Engineer: The target is a GNAT family N-acetyltransferase from Exiguobacterium: MYKTAAILTFTTIDPVIDRATITAFRNDAHRCSYGEKFPFEEASYLKWIETRVDRFPAGFVLVKEDGQPIGQLELQIVLIDDVDFGFINLIYIVPAYRGNGYGHLLTDYAETFFKSNEVESYQLRVSPFNTRAIAFYEKSGFQKIKEVTQPHMLLCYIKTIGR

The starting binder is a nanobody, numbered sequentially: QVQLVESGGGLVQAGGSLRLSCAASGRTFSRLYAGWFRQAPGKEREFVAVVSRNGGDTDYAHSVKGRFTISRDNAKNTVYLQMNSLKPEDTAVYYCAVSYVSDPYTIFDYWGQGTQVTVSS

Structure prediction before any mutation:
């Protein structure tokens, strides 16, 4: 079998140059997760991502194929009850590329980033209505650990790196 | 675990002011992002304001920007919401919340029980 998807690059987000792209991607992801009840605030997002890119430059990246942005990752290290965990704020692929195995390439990148930051596990949160993403996470070795509540219920998943 | 208790709600005339306080338990408060949310009758809970761990960065929902101010005092394990120029549409139960993760739209990990604010016209 031949796979052309092996030619992905991951480039640190420049919030000035990449502004249109990252706001479009995040807005699309936000709409799918939160709907209209928690409006996307572009200015707040751009202020936030600027500080995050400075702290985690290899964690806040555009995913490109042949120079074209096709996805975005937002990865941090967080301290929860005195234990460091990886955390995925965003794992995003544009609609045209979904269902083609690209998710594994993104999680492979994320795990390399988390390993380089010496964490053994990482977490993410997903809408219970995003059945495609849930199916992907469960097939990829993630386990549900709890549910959290704000305007919307989200499912919290964890994965241990390097089985 | 963190427990949060809001206070300072009440009845106020339109144009008036109130200051909400949220007392947090536990030694991890200074490691947490803190925010205020509100829920009006028949509506979903909505974002009001958030403040960074050291108090240096703040953000607000558009509907309250310029009227509300969030602040925190890490020595007292307390986050505040100063509400000025109150309008009847500000009537809601106000909730304090905290999170380990920096993201303006991320789920907050711990929530208070809420305090009622009623603004009469």
């Amino acid at each position: 079998m031949y796979k052309t998807a092996a030619i992905l690059t991951f480039t640190t987000i420049d919030p000035v140059i990449d502004r249109a792209t990252i706001t479009a991607f995040r807005n699309d992801a936000h709409r799918c997760s939160y709907g209209e009840k928690f409006p996307f605030e572009e200015a707040s997002y751009l202020k936030w991502i600027e500080t995050r890119v400075d702290r985690f430059p290899a964690g806040f990246v555009l995913v490109k194929e042949d120079g074209q942005p096709i996805g975005q990752l937002e990865l941090q290290i967080v301290l929860i009850d005195d234990v460091d965990f990886g955390f995925i704020n965003l794992i995003y692929i544009v609609p045209a590329y979904r269902g083609n195995g690209y998710g594994h390439l993104l999680t492979d990148y994320a795990e390399t980033f988390f390993k380089s930051n010496e964490v053994e596990s990482y977490q993410l949160r997903v809408s219970p209505f995003n059945t495609r993403a849930i199916a992907f996470y469960e097939k990829s070795g993630f386990q549900k650990i709890k549910e959290v509540t704000q305007p919307h219920m989200l499912l919290c998943y964890i994965k241990t790196i390097g089985r | 675990q963190v427990q949060l208790v809001e206070s300072g709600g009440g009845l106020v005339q339109a144009g008036g002011s109130l200051r909400l306080s949220c007392a947090a338990s536990g030694r991890t408060f200074s490691r947490l992002y803190a925010g205020w949310f509100r829920q009006a009758p028949g509506k979903e809970r909505e974002f009001v304001a958030v403040v960074s761990r050291n108090g240096g960065d703040t953000d607000y929902a558009h509907s309250v920007k310029g009227r509300f101010t969030i602040s925190r005092d890490n020595a007292k394990n307390t986050v505040y919401l100063q509400m000025n120029s109150l309008k009847p549409e500000d009537t809601a139960v106000y909730y304090c919340a905290v999170s380990y993760v920096s993201d303006p739209y991320t789920i907050f990990d711990y929530w208070g029980q809420g305090t009622q604010v009623t603004v009469s016209s």

Analyst: All structures and outcomes here are computed predictions about the interface, not measurements.

Engineer: In the binder's CDR3, S102 hydrogen-bonds to target W48, Q76 and N89, while F108 grazes target Q150. Does S102V+F108L leave affinity intact?

Analyst: No, predicted affinity drops, and no reliable pose emerges. Valine lacks serine's hydroxyl and may fit this polar site poorly, though F108L could contribute.

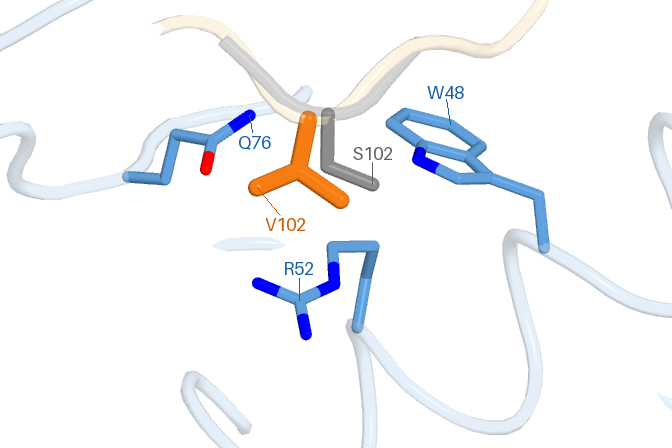
S102V beside target W48, R52 and Q76, with the old side chain gray, the new one orange and target residues blue. Only one of the repeated predictions is pictured each time, with dashes for its possible hydrogen bonds; the text counts only contacts that most of the models share.

Engineer: Is D57S+Y100E+S102G an improvement? Besides S102's bonds, Y100 meets target I80 and D81; D57 has no steady partner.

Analyst: No, a predicted regression, again without a dependable pose. Glutamate may repel target D81, and glycine also removes the hydroxyl.

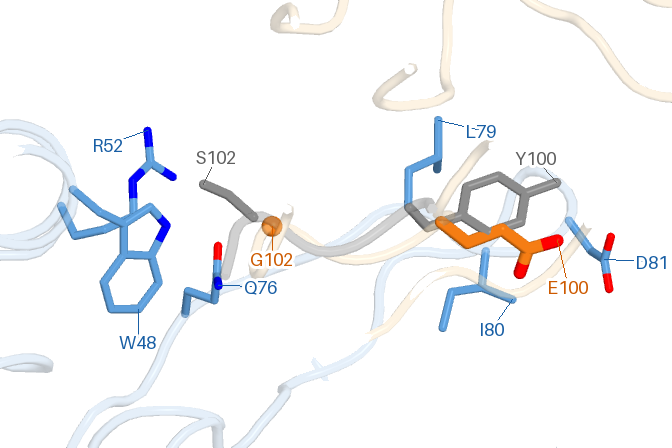
S102G and Y100E near target W48, I80 and D81.

Engineer: Would R27K+R31H+V101I hurt? R27 has no lasting contact, R31 meets target L79 and D82, and V101 rests on target V78 and F87.

Analyst: No, it should help, and it becomes the baseline. H31 loses the D82 salt bridge, while I101 keeps both partners. Isoleucine may fill that hydrophobic patch better, but its effect isn't isolated.

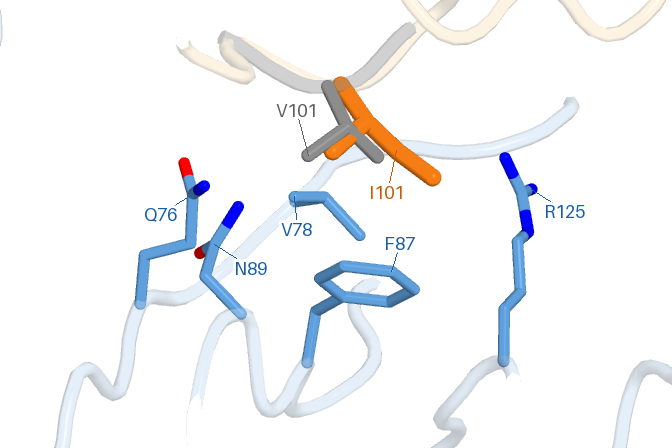
V101I beside target V78 and F87.

Engineer: T106 has no steady contact. What happens with T106R?

Analyst: Predicted binding improves, so we keep it. The longer arginine hydrogen-bonds to target S44. Binder I107 also gains target P151, and binder D109 pairs with target K146, so the loop may sit better overall.

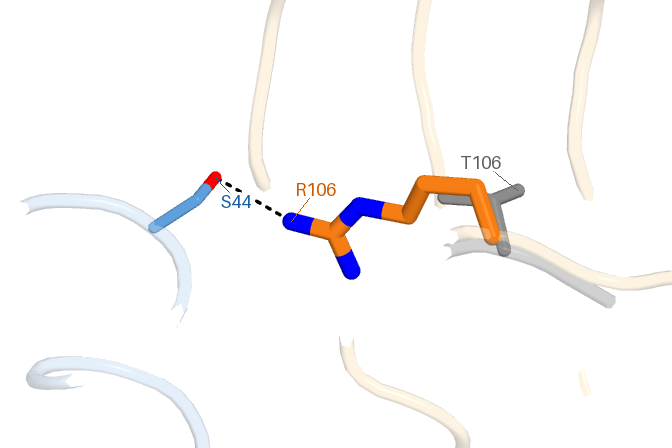
T106R beside target S44.

Engineer: H31 lies against target L79, S102 holds its hydrogen bonds, and P104 sits on target Y45 and W48. Does H31D+S102V+P104R preserve affinity?

Analyst: No, predicted affinity falls and the pose changes. D31 pairs with target K47, V102 moves to target Y34 and F38, and R104 makes only glancing contacts. Losing serine's hydroxyl and proline's ring probably unseats the loop.

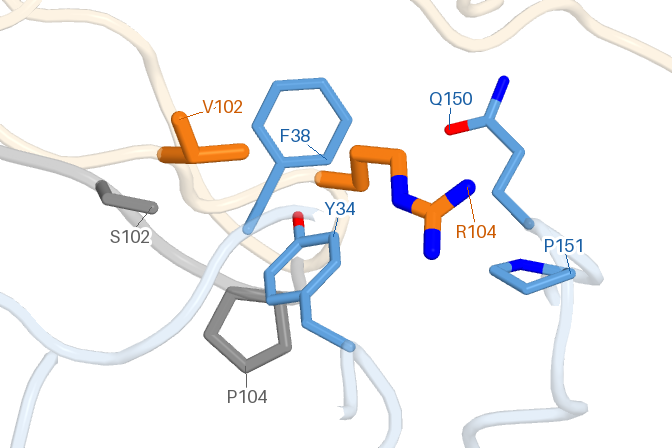
P104R and S102V near target Y34, F38 and Q150, with the old binder laid onto the new pose.

Engineer: Does L32F+Y105G+R106S improve things? L32 has no stable contact, Y105 bonds to target H30, and R106 to target S44.

Analyst: No, a predicted regression. None of the new residues holds a contact, and the links to target P151 and K146 disappear. Those arrived with R106, so R106S is a plausible culprit.

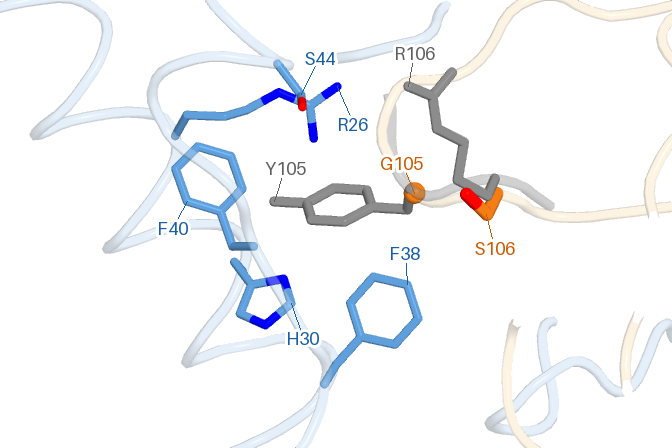
Y105G and R106S near target H30 and S44.

Engineer: Would T28V+H31R hurt? T28 has no regular partner, and H31 touches target L79.

Analyst: No, it's expected to help, and both replacements join the baseline. R31 still touches L79, V28 finds no partner, and binder Y105 gains target Y34 and F38. Arginine may suit the nearby acidic residues, though the contacts don't settle the cause.

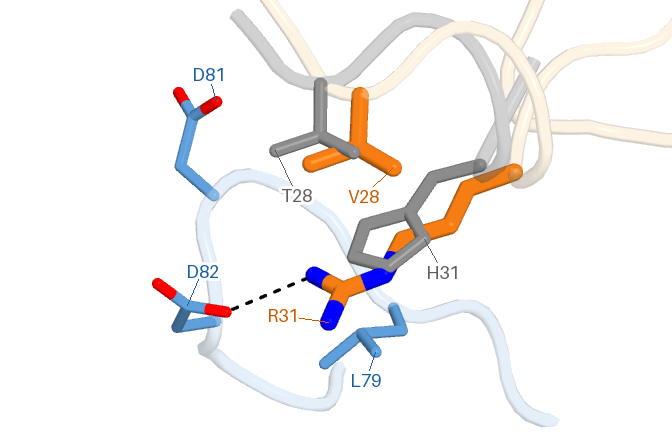
H31R and T28V with target L79, D81 and D82.

Engineer: K27 now forms a salt bridge with target D81, and D109 one with target R125. What happens with K27I+D109N?

Analyst: Predicted binding gets much weaker. I27 loses contact and N109 only brushes R125. Removing both charge pairs likely explains it, though their shares are unknown.

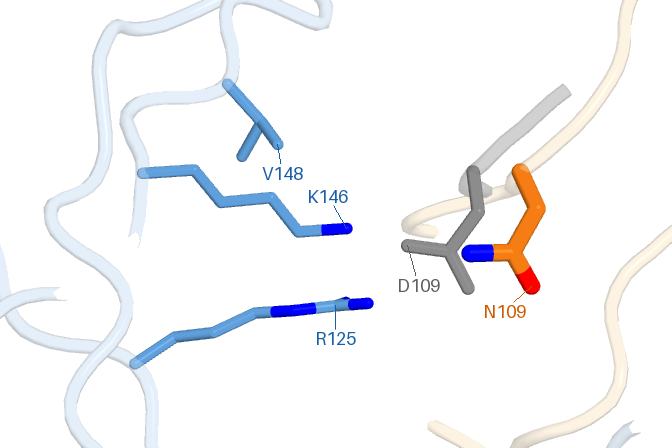
D109N near target R125 and K146.

Engineer: Does L32F+D57L+Y105A leave affinity intact? L32 has no steady partner, D57 grazes target T51, and Y105 contacts target H30, Y34 and F38.

Analyst: Predicted affinity actually increases, giving a new baseline. A105 keeps only Y34, F32 and L57 add no contacts, and the binder's framework E44 engages target K37 and F38. A smaller residue at 105 may let the binder settle differently, but no replacement can take sole credit.

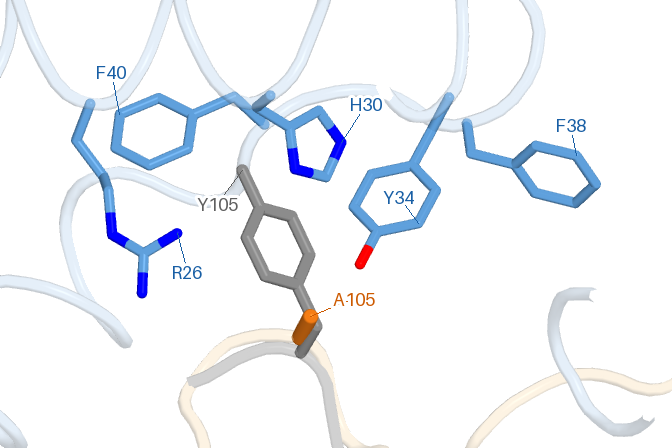
Y105A near target H30, Y34 and F38.

Engineer: Is S99A+I101T+R106K an improvement? S99 skims target R125, I101 covers target V78 and F87, and R106 now just brushes target S44 and P151.

Analyst: No, a large predicted regression, with no trustworthy pose. Threonine's hydroxyl may suit that hydrophobic patch poorly, although the other replacements could matter.

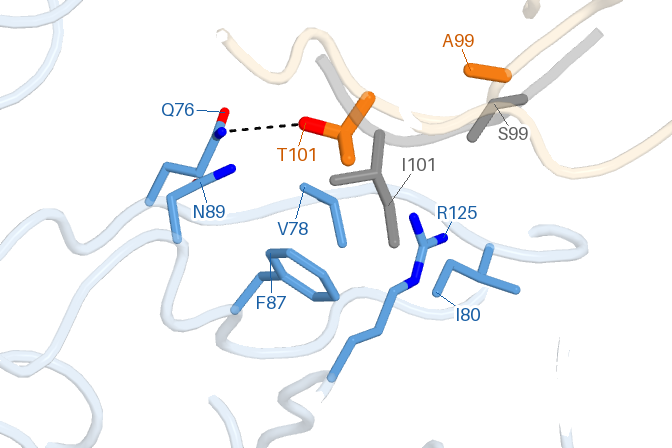
I101T and S99A near target V78, F87 and R125.

Engineer: Would I101R+A105S+D109G hurt? I101 sits on that patch, A105 touches target Y34, and D109 pairs with target R125 and K146.

Analyst: Yes, it's predicted to hurt badly, and the pose is uncertain. Putting a charge on the hydrophobic patch and deleting the acid that pairs with two basic residues are both likely costs.

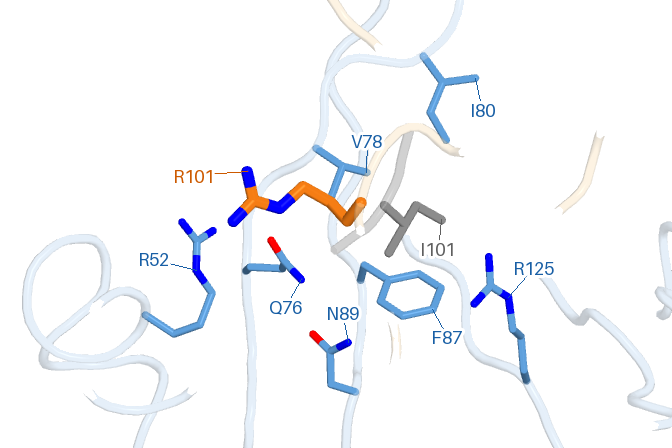
I101R near target V78 and F87, with the variant laid onto the earlier pose.

Engineer: What happens with R31H+D103Y+R106I? R31 meets target L79 and D82, D103 bonds to target N89 and R125, and R106 makes only light contact.

Analyst: Predicted binding weakens sharply, with no convincing pose. H31 appeared in an earlier improvement, so suspicion falls more on the others, especially a bulky, uncharged tyrosine at D103's polar site.

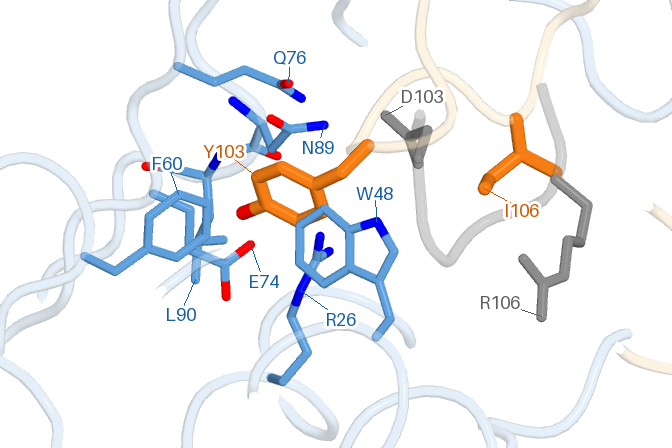
D103Y and R106I with target W48, Q76 and N89, the variant laid onto the earlier pose.

Engineer: Does Y100R+S102N preserve affinity? Y100 lies on target I80 and bonds to D81, while S102's hydroxyl bonds to target W48.

Analyst: No, predicted affinity drops steeply. R100 forms a salt bridge with D81 but loses I80. N102 keeps the backbone bonds to target Q76 and N89 but merely touches W48, and binder D103 loses its salt bridge to target R125. Precise fit seems to outweigh the new charge pair.

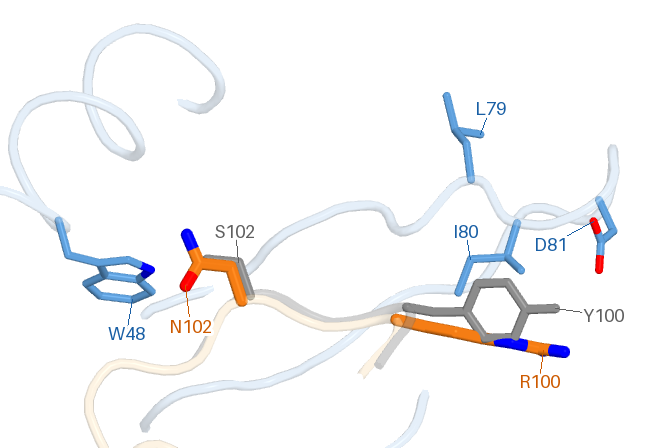
S102N and Y100R near target W48, I80 and D81.

Engineer: Is Y33S+P104E+A105V an improvement? Y33 grazes target R52, P104 rests on target Y45 and W48, and A105 on target Y34.

Analyst: No, a large predicted regression, without a reliable pose. Glutamate probably suits those aromatic rings poorly and lacks proline's rigidity, though three replacements share the result.

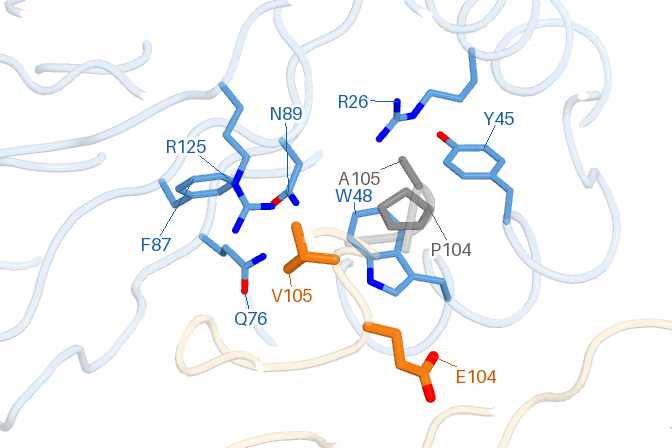
P104E and A105V near target Y45 and W48, with the variant laid onto the earlier pose.

Engineer: Would S99Y+S102Y+I107M hurt? S99 brushes target R125, S102 has its three bonding partners, and I107 nestles against target R125, P151 and L154.

Analyst: Yes, it's predicted to hurt severely, and no pose is convincing. Two tyrosines replacing small serines may crowd the interface; methionine's part is unclear.

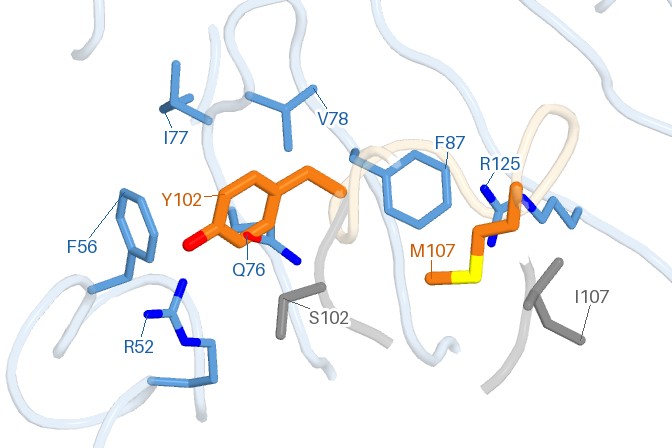
S102Y and I107M with target R52, Q76 and R125, the variant laid onto the earlier pose.

Engineer: What happens with Y33L+P104I? Again, Y33 skims target R52, and P104 sits on target Y45 and W48.

Analyst: Predicted binding gets far weaker, with no dependable pose. Hydrophobicity alone seems not to substitute for proline's shape, although Y33 may also support the loop.

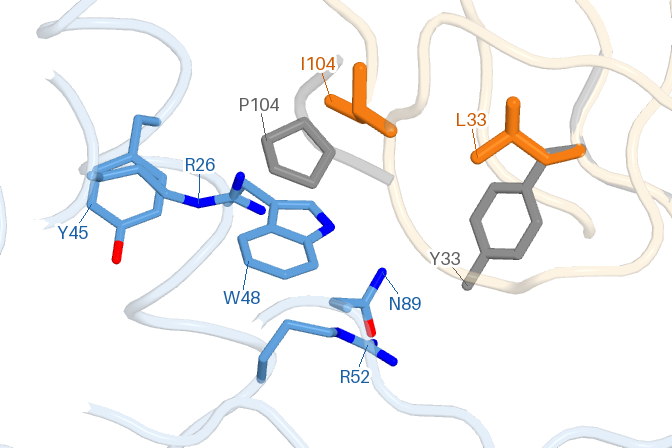
P104I and Y33L near target Y45, W48 and R52, with the variant laid onto the earlier pose.

Engineer: A105 touches target Y34. Does A105G leave affinity intact?

Analyst: Yes, predicted affinity is about the same, and the baseline keeps alanine. Glycine leaves Y34 and grazes target H152, while binder D103 loses its salt bridge to target R125. The methyl apparently adds little, suggesting Y105G wasn't the main problem in its earlier step.

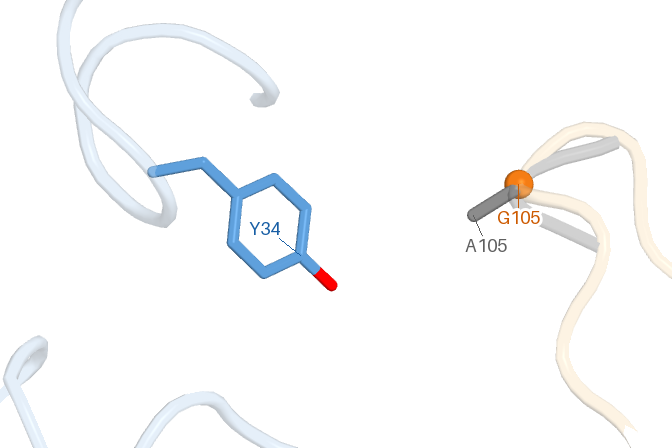
A105G beside target Y34.

Engineer: Which design is best overall?

Analyst: The baseline carrying R27K+T28V+L32F+D57L+V101I+Y105A+T106R, with R31 restored. It is predicted to bind far better than the start, with moderate confidence in the interface: QVQLVESGGGLVQAGGSLRLSCAASGKVFSRFYAGWFRQAPGKEREFVAVVSRNGGLTDYAHSVKGRFTISRDNAKNTVYLQMNSLKPEDTAVYYCAVSYISDPARIFDYWGQGTQVTVSS

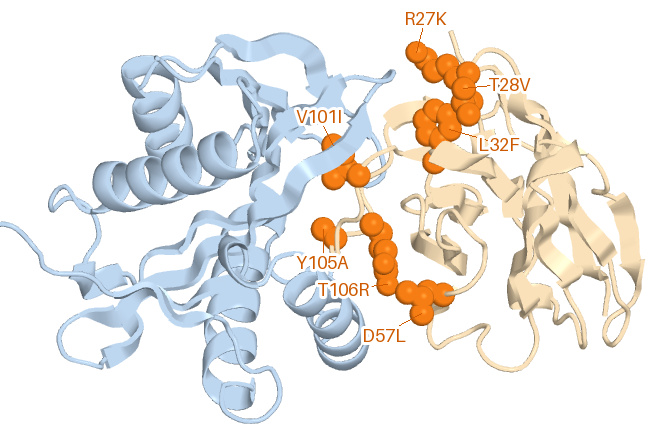
The final complex, with the target pale blue, the binder pale orange and side chains that differ from the start as orange spheres.

Engineer: What does this target want from a binder?

Analyst: The predictions favor a closely fitting CDR3. They favor aromatic Y100 against target I80 and D81, hydrophobic I101 on target V78 and F87, and small, polar S102 bonding to target W48, Q76 and N89. Rigid P104 suits target Y45 and W48, and I107 suits target P151 and L154. Position 105 can be small, while arginine helps at 106.

They also favor complementary charges: binder D103 and D109 facing target R125, with D109 reaching K146, and binder K27 and R31 facing target D81 and D82. They argue against replacing S102 or P104, making 101 polar or charged, and removing those acids, although each warning rests on combined replacements.